Engineer: The surface this minibinder covers is a patch of helices and neighbouring loops on a RidA family protein from Streptomyces.

The target sequence is MTDAVRKVVTGAPWEEQFGYSRAVELPNGLVLVSGCTSVIGGQIAGGGPYEQAINSFNVAFDALKKLDLGPEDVVRTRMYITHARDVDEVGRAHKELFEAVRPAASMIIVSGFVDPSLVVEVEVEAYRSGAE

The 70-residue starting binder is GMRTYYAYFDMFVGGQDIHRVVVVLVPDDEPVTDDELIRRAAAKGMPIAAFKDVYENVASIEVKIKQYRR

A model of the two together, with the target as the first chain:
């Protein structure tokens, strides 16, 4: 019998080094996904804020897929950006992915990320409907 | 009004499973097949370099279409 909390671990070095999981599912069906950036195959991918937002959300969706969940289960998004001028491009990415689902959302300007080529990081929370 | 379709790409490349979601919007009065939705989703994904790199190097690919319904 597995424990009541389900975790997604991708093998990324920081997960082991800093003691975190890619995602955590609680017994009540709430799913928390750790911050995702535009990293594909261990490499920073893409260019501008729109592409980075799409890539970052897809990293989060990959984690949800391992729990048999998808974008339609997302109830909360947070978008962290380094430049106010990027709001419209990141917002466009969010609208394309979530216009029908319409999660609770925040967009917040931050001073920066670990790698200066990253201009977007995202967090998502999901909910497994029908969970007991 | 618009219908929303989620295209789930399950791509096997370099011994790893890579999953990508692309969203396709279709007007309510336009009939559409899964094959057409897949074509539109791939075309929408290709300008995104990370999607293109994986898609062009797949050993195998499965795409599932799901319509978002409230």
């Amino acid at each position: 019998m597995t424990d009541a909390v389900r975790k997604v671990v991708t093998g990324a070095p920081w997960e082991e080094q800093f003691g975190y999981s890619r995602a955590v599912e609680l017994p009540n069906g709430l799913v928390l996904v750790s911050g995702c950036t535009s990293v594909i195959g261990g490499q920073i991918a893409g260019g501008g804020p729109y592409e980075q937002a799409i890539n970052s959300f897809n990293v989060a969706f990959d984690a949800l897929k391992k729990l048999d969940l998808g974008p339609e289960d997302v109830v909360r998004t947070r978008m962290y950006i380094t430049h106010a001028r990027d709001v419209d491009e990141v917002g466009r990415a969010h609208k394309e992915l979530f216009e029908a689902v319409r999660p609770a959302a925040s967009m917040i300007i931050v001073s920066g990320f670990v790698d200066p080529s990253l201009v977007v990081e995202v967090e998502v929370e999901a909910y497994r409907s029908g969970a007991e | 009004g618009m219908r929303t379709y989620y295209a789930y790409f399950d791509m096997f490349v370099g011994g790893q499973d890579i999953h990508r979601v692309v969203v396709v919007l279709v007007p309510d009065d336009e009939p559409v097949t899964d094959d057409e939705l897949i074509r539109r989703a791939a075309a929408k994904g290709m300008p995104i370099a990370a999607f293109k790199d994986v898609y062009e190097n797949v050993a195998s690919i499965e795409v599932k279409i799901k319509q978002y319904r409230r």

How are its variants judged?

Analyst: Each is compared with the best design so far, called the reference. All structures and changes in binding are computed predictions, unconfirmed by measurement.

Engineer: What does K66Q do, on the binder's third strand?

Analyst: It comes out level in the prediction. Lysine forms a salt bridge with target E72, which glutamine only grazes, so that charge pair seems dispensable. The start remains the reference.

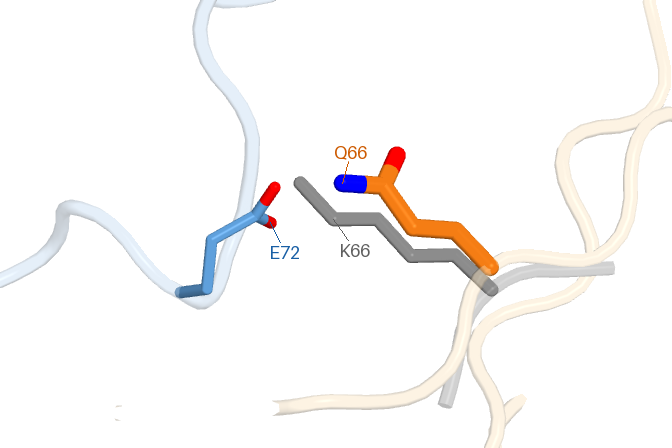
K66Q beside target E72, with the old side chain gray, the new one orange and the target blue. In every panel, a dashed line is a polar contact in that particular model; the description keeps to bonds found in a majority of the models.

Engineer: And Y8T, R20N and A50G together?

Analyst: The variant ties by the score and is set aside. Binder position 8 lets go of target P71 and E72, and position 50 of target I40, while the new asparagine hydrogen-bonds to target N58. The pose shifts, so gains may offset losses.

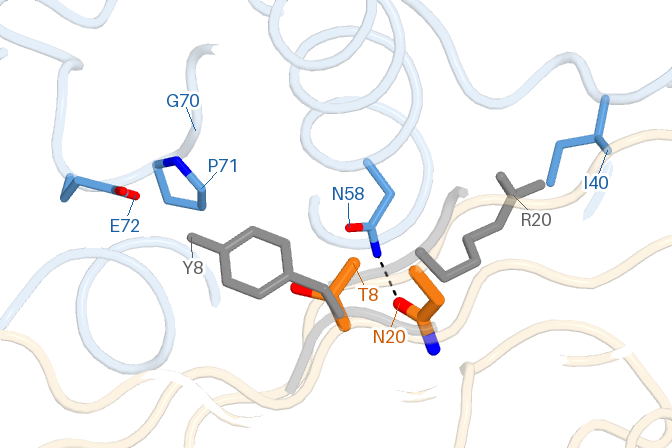
R20N and Y8T with target I40, N58, G70, P71 and E72.

Engineer: What about V23F, on the second strand?

Analyst: The modelled interface deteriorates, so valine stays. It rests against target L97, whereas the phenylalanine variant cannot be placed reliably. The ring may be too bulky, though no dependable structure shows this.

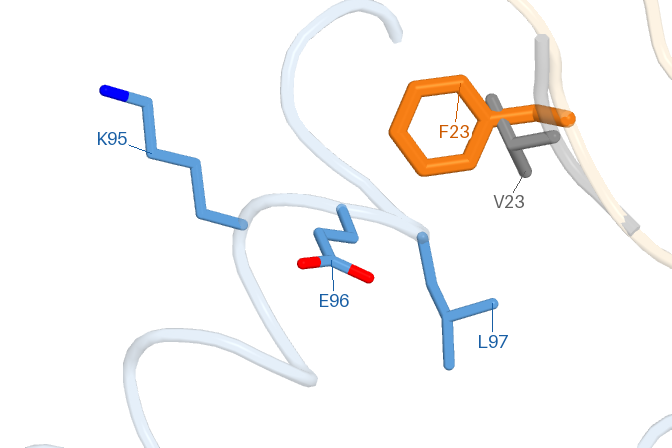
V23F with target K95, E96 and L97.

Engineer: How does D10W fare, on the first strand?

Analyst: It scores about the same and is not kept. Aspartate scarcely reaches target K65, while tryptophan lies against it, and binder H19 gains a hydrogen bond to target D62. The extra contact brings no evident benefit.

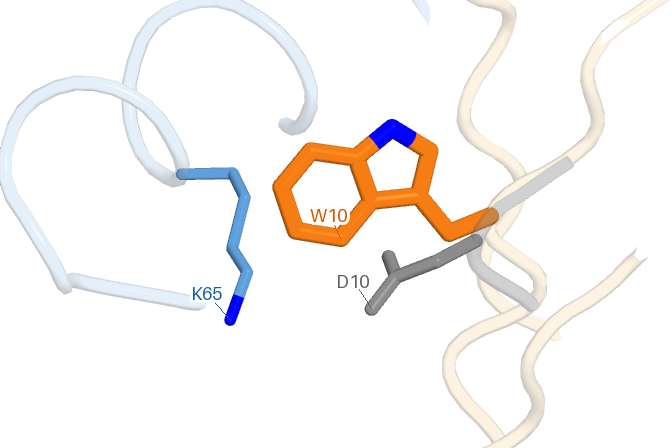
D10W beside target K65.

Engineer: What of Y6A, V21M and K66H, one on each strand?

Analyst: The prediction is a draw, leaving the reference unchanged. Alanine gives up target P71. Methionine keeps valine's contacts with target F61 and P71 and its backbone hydrogen bond to target N58. Histidine hydrogen-bonds to target E72, which loses its bond to binder Y8 but finds a replacement salt bridge in binder R69.

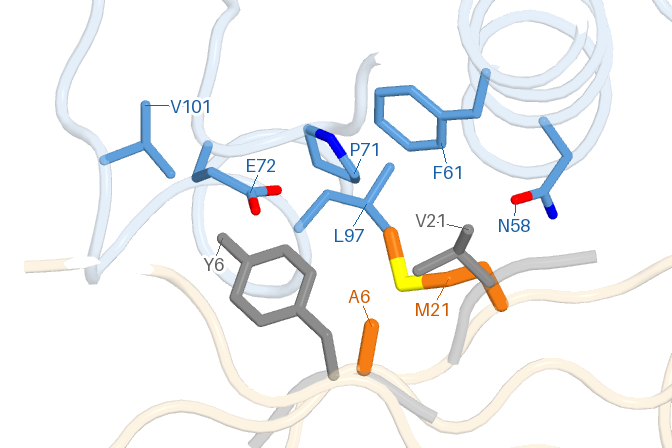
V21M and Y6A with target N58, F61, P71, E72, L97 and V101.

Engineer: And Y6R, K44H and A49R?

Analyst: This variant is inferior by the score and is dropped. The original residues meet target P71, E96 and E51, respectively. With no trustworthy pose for the variant, the blame cannot be assigned to any one mutation.

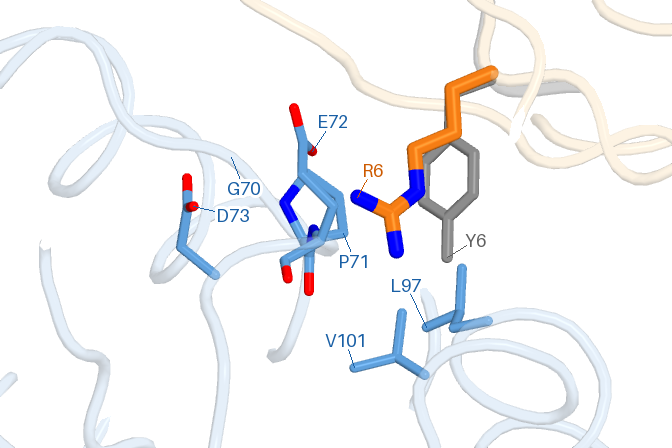
Y6R laid onto the earlier design's pose, with target G70, P71, E72, D73, L97 and V101.

Engineer: What happens with R20W and L25K on the second strand, plus K44H in the first helix?

Analyst: The modelled interface improves, and all three enter the reference. Where arginine lay against target N58 alone, tryptophan spans I40, N55 and N58, plausibly because its broad ring can cover both aliphatic and amide groups. Lysine turns a marginal contact with target E99 into a salt bridge, while histidine largely withdraws from target E96. Binder H19 also gains a backbone hydrogen bond to target D62. The credit belongs to the set.

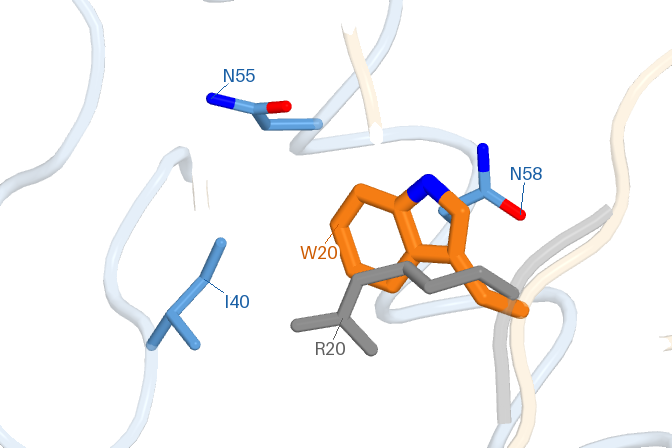
R20W with target I40, N55 and N58.

Engineer: What about P47E, in the first helix?

Analyst: It comes out far ahead in the prediction and is carried forward. Proline has no lasting target contact, and glutamate only brushes target E51, so direct contact explains little. Nearby, binder I48 gains target Y50 and E51, and binder H44 settles against target E96, while binder M46 and F51 lose contacts. Removing proline's backbone constraint may let this segment seat differently.

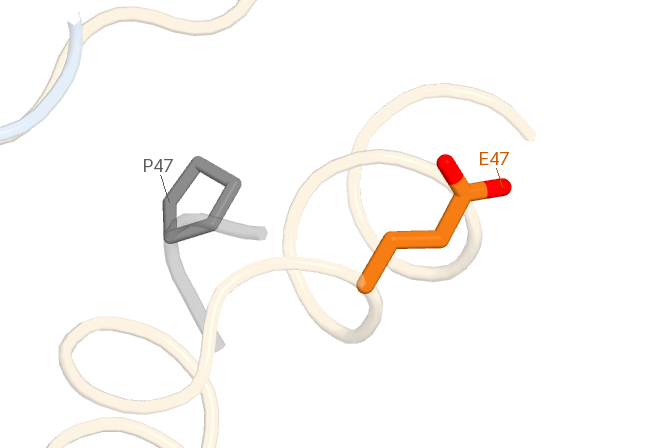
P47E, with the old binder laid onto the new pose and no target residue near enough to draw.

Engineer: And Y68N, in the binder's tail?

Analyst: The modelled interface holds steady, and tyrosine stays. Its ring touches target E72, A100 and V101, of which asparagine retains only A100. Target E72 also trades a hydrogen bond with binder Y8 for a backbone one with binder R69, perhaps compensating.

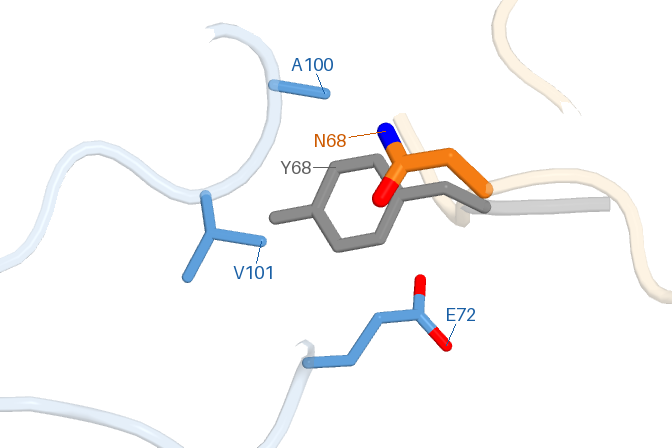
Y68N with target E72, A100 and V101.

Engineer: What does Y6R do alone?

Analyst: It falls far behind in the prediction and is discarded. Arginine still touches target P71 and adds a salt bridge to target E72, while binder Y68 loses its contact there. Alanine was tolerated at this position in an earlier combination, so the likelier problem is introducing a long, charged side chain rather than losing the ring.

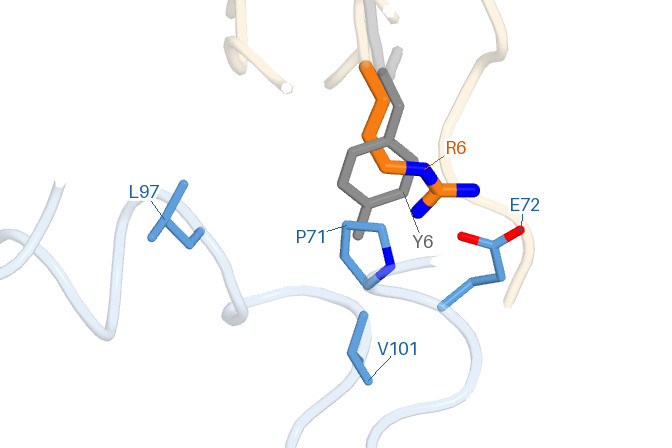
Y6R with target P71, E72, L97 and V101.

Engineer: How about I48K, K66R and Y68K?

Analyst: The modelled interface deteriorates, and none is kept. All three positions retain their partners, and binder K48 adds a hydrogen bond to target Y50 and a salt bridge to target E96, although binder Y8 loses its bond to target E72. Stripping water from new charges may cost more than pairing repays, but no mutation is isolated.

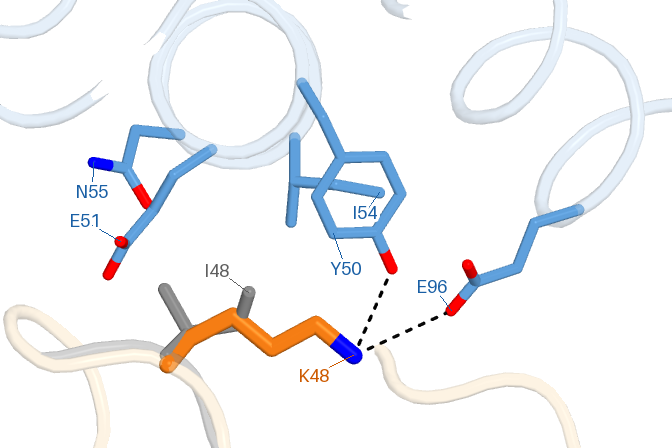
I48K with target Y50, E51, I54, N55 and E96.

Engineer: What does E47Q change?

Analyst: Little by the score, so glutamate stays. Both residues merely skim target E51, though binder I48 loses its contact with that residue. This suggests the earlier gain owes more to removing proline than to adding negative charge.

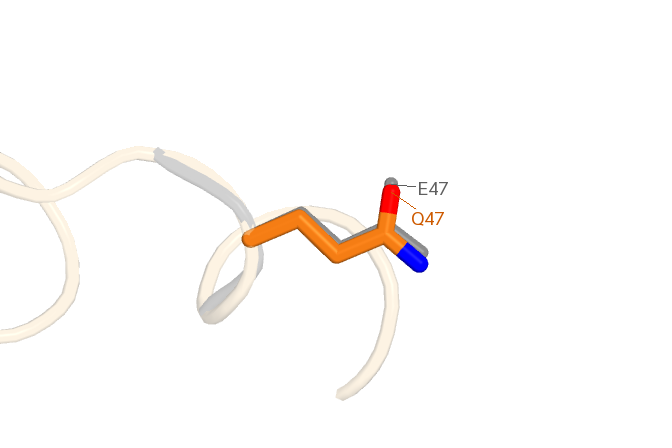
E47Q, with no target residue near enough to draw.

Engineer: And D10N?

Analyst: It draws level with the reference, which stands. Binder D10 by now forms a salt bridge with target K65, and neutral asparagine makes no persistent contact. This charge pair also appears optional.

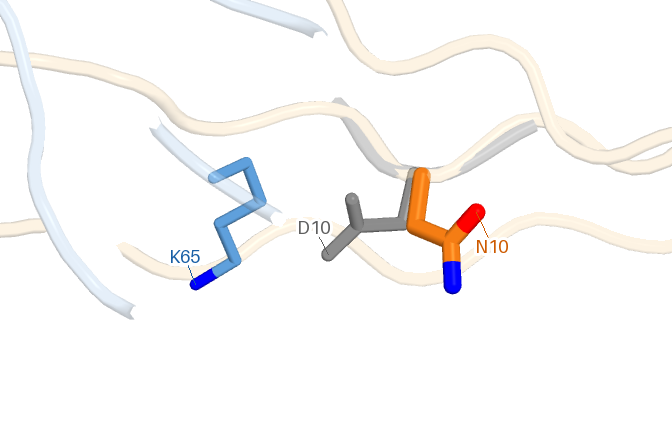
D10N beside target K65.

Engineer: How does H19K fare, on the second strand?

Analyst: It is inferior by the score, so histidine remains. Lysine still reaches target D62 and K65 but loses target F61 and the backbone hydrogen bond to D62. The compact ring probably fits beside that phenylalanine better than a flexible chain, and new contacts from binder Y6 and Y8 do not make up the difference.

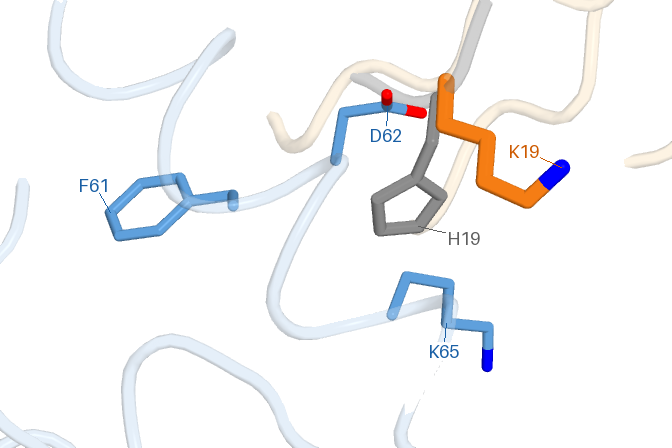
H19K with target F61, D62 and K65.

Engineer: What about V54L, in the binder's second helix?

Analyst: The variant is superior by the score and becomes the reference. Valine hardly reaches target I40, while leucine sits against it. One more carbon plausibly closes a gap at a hydrophobic spot also covered by binder W20 and A50.

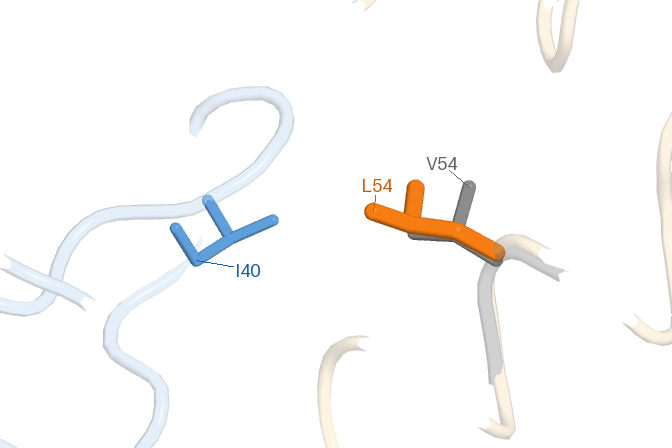
V54L beside target I40.

Engineer: And H44K, restoring the starting residue?

Analyst: The prediction is essentially unchanged, and histidine is retained. Its hydrogen bond and close contact with target E96 give way to a salt bridge. Either seems to suit that carboxylate, which hints that K44H was not what drove its trio's gain.

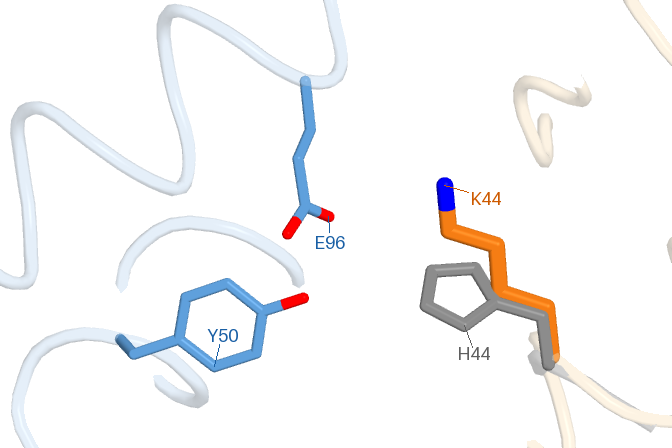
H44K with target Y50 and E96.

Engineer: What do Y8F, Q16E and D28S do together?

Analyst: They tie with the reference and are not adopted. Lacking the hydroxyl, phenylalanine exchanges a hydrogen bond to target E72 for contact with target P71. Binder position 16 stays at the fringe of target G41, and position 28 has no regular partner either way.

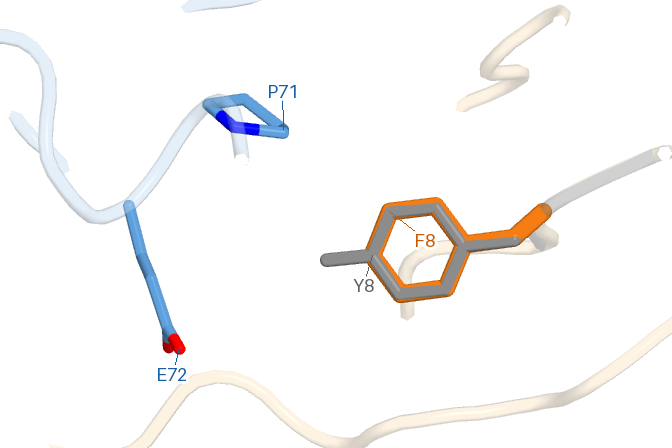
Y8F with target P71 and E72.

Engineer: And Y68F?

Analyst: It is on a par by the score, so tyrosine stays. Both rings lie against target E72, A100 and V101, suggesting that the hydroxyl adds little.

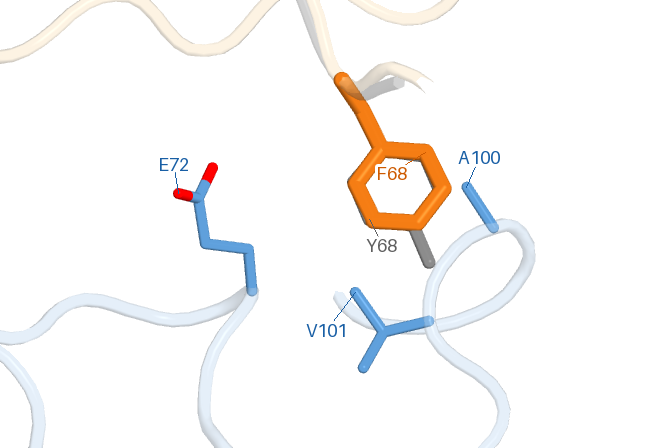
Y68F with target E72, A100 and V101.

Engineer: Which design ranks highest overall?

Analyst: The one carrying R20W, L25K, K44H, P47E and V54L, which comes out far ahead of the start, with a confidently predicted interface. Its sequence is GMRTYYAYFDMFVGGQDIHWVVVVKVPDDEPVTDDELIRRAAAHGMEIAAFKDLYENVASIEVKIKQYRR

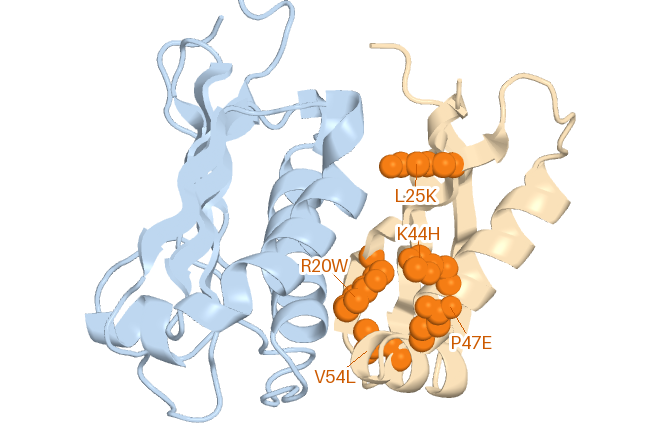
The whole final complex, with the target pale blue, the binder pale orange and side chains that differ from the start as orange spheres.

Engineer: What does this target want from a binder?

Analyst: The predictions favor a second strand that fits closely along the target's helices. That means binder H19 against target F61 and D62, binder W20 across target I40, N55 and N58, valine or methionine at binder position 21, and a small hydrophobic residue at 23 against target L97. Binder K25 pairs with target E99, though it and W20 are supported only as part of a set. In the binder's helices, they favor glutamate or glutamine at 47 and leucine at 54 to reach target I40.

Binder positions 8, 10, 44, 66 and 68 tolerate some substitution, and an extra salt bridge is no guarantee of stronger predicted binding. The predictions disfavor arginine at 6, lysine at 19, phenylalanine at 23, proline at 47, and the combination of I48K, K66R and Y68K.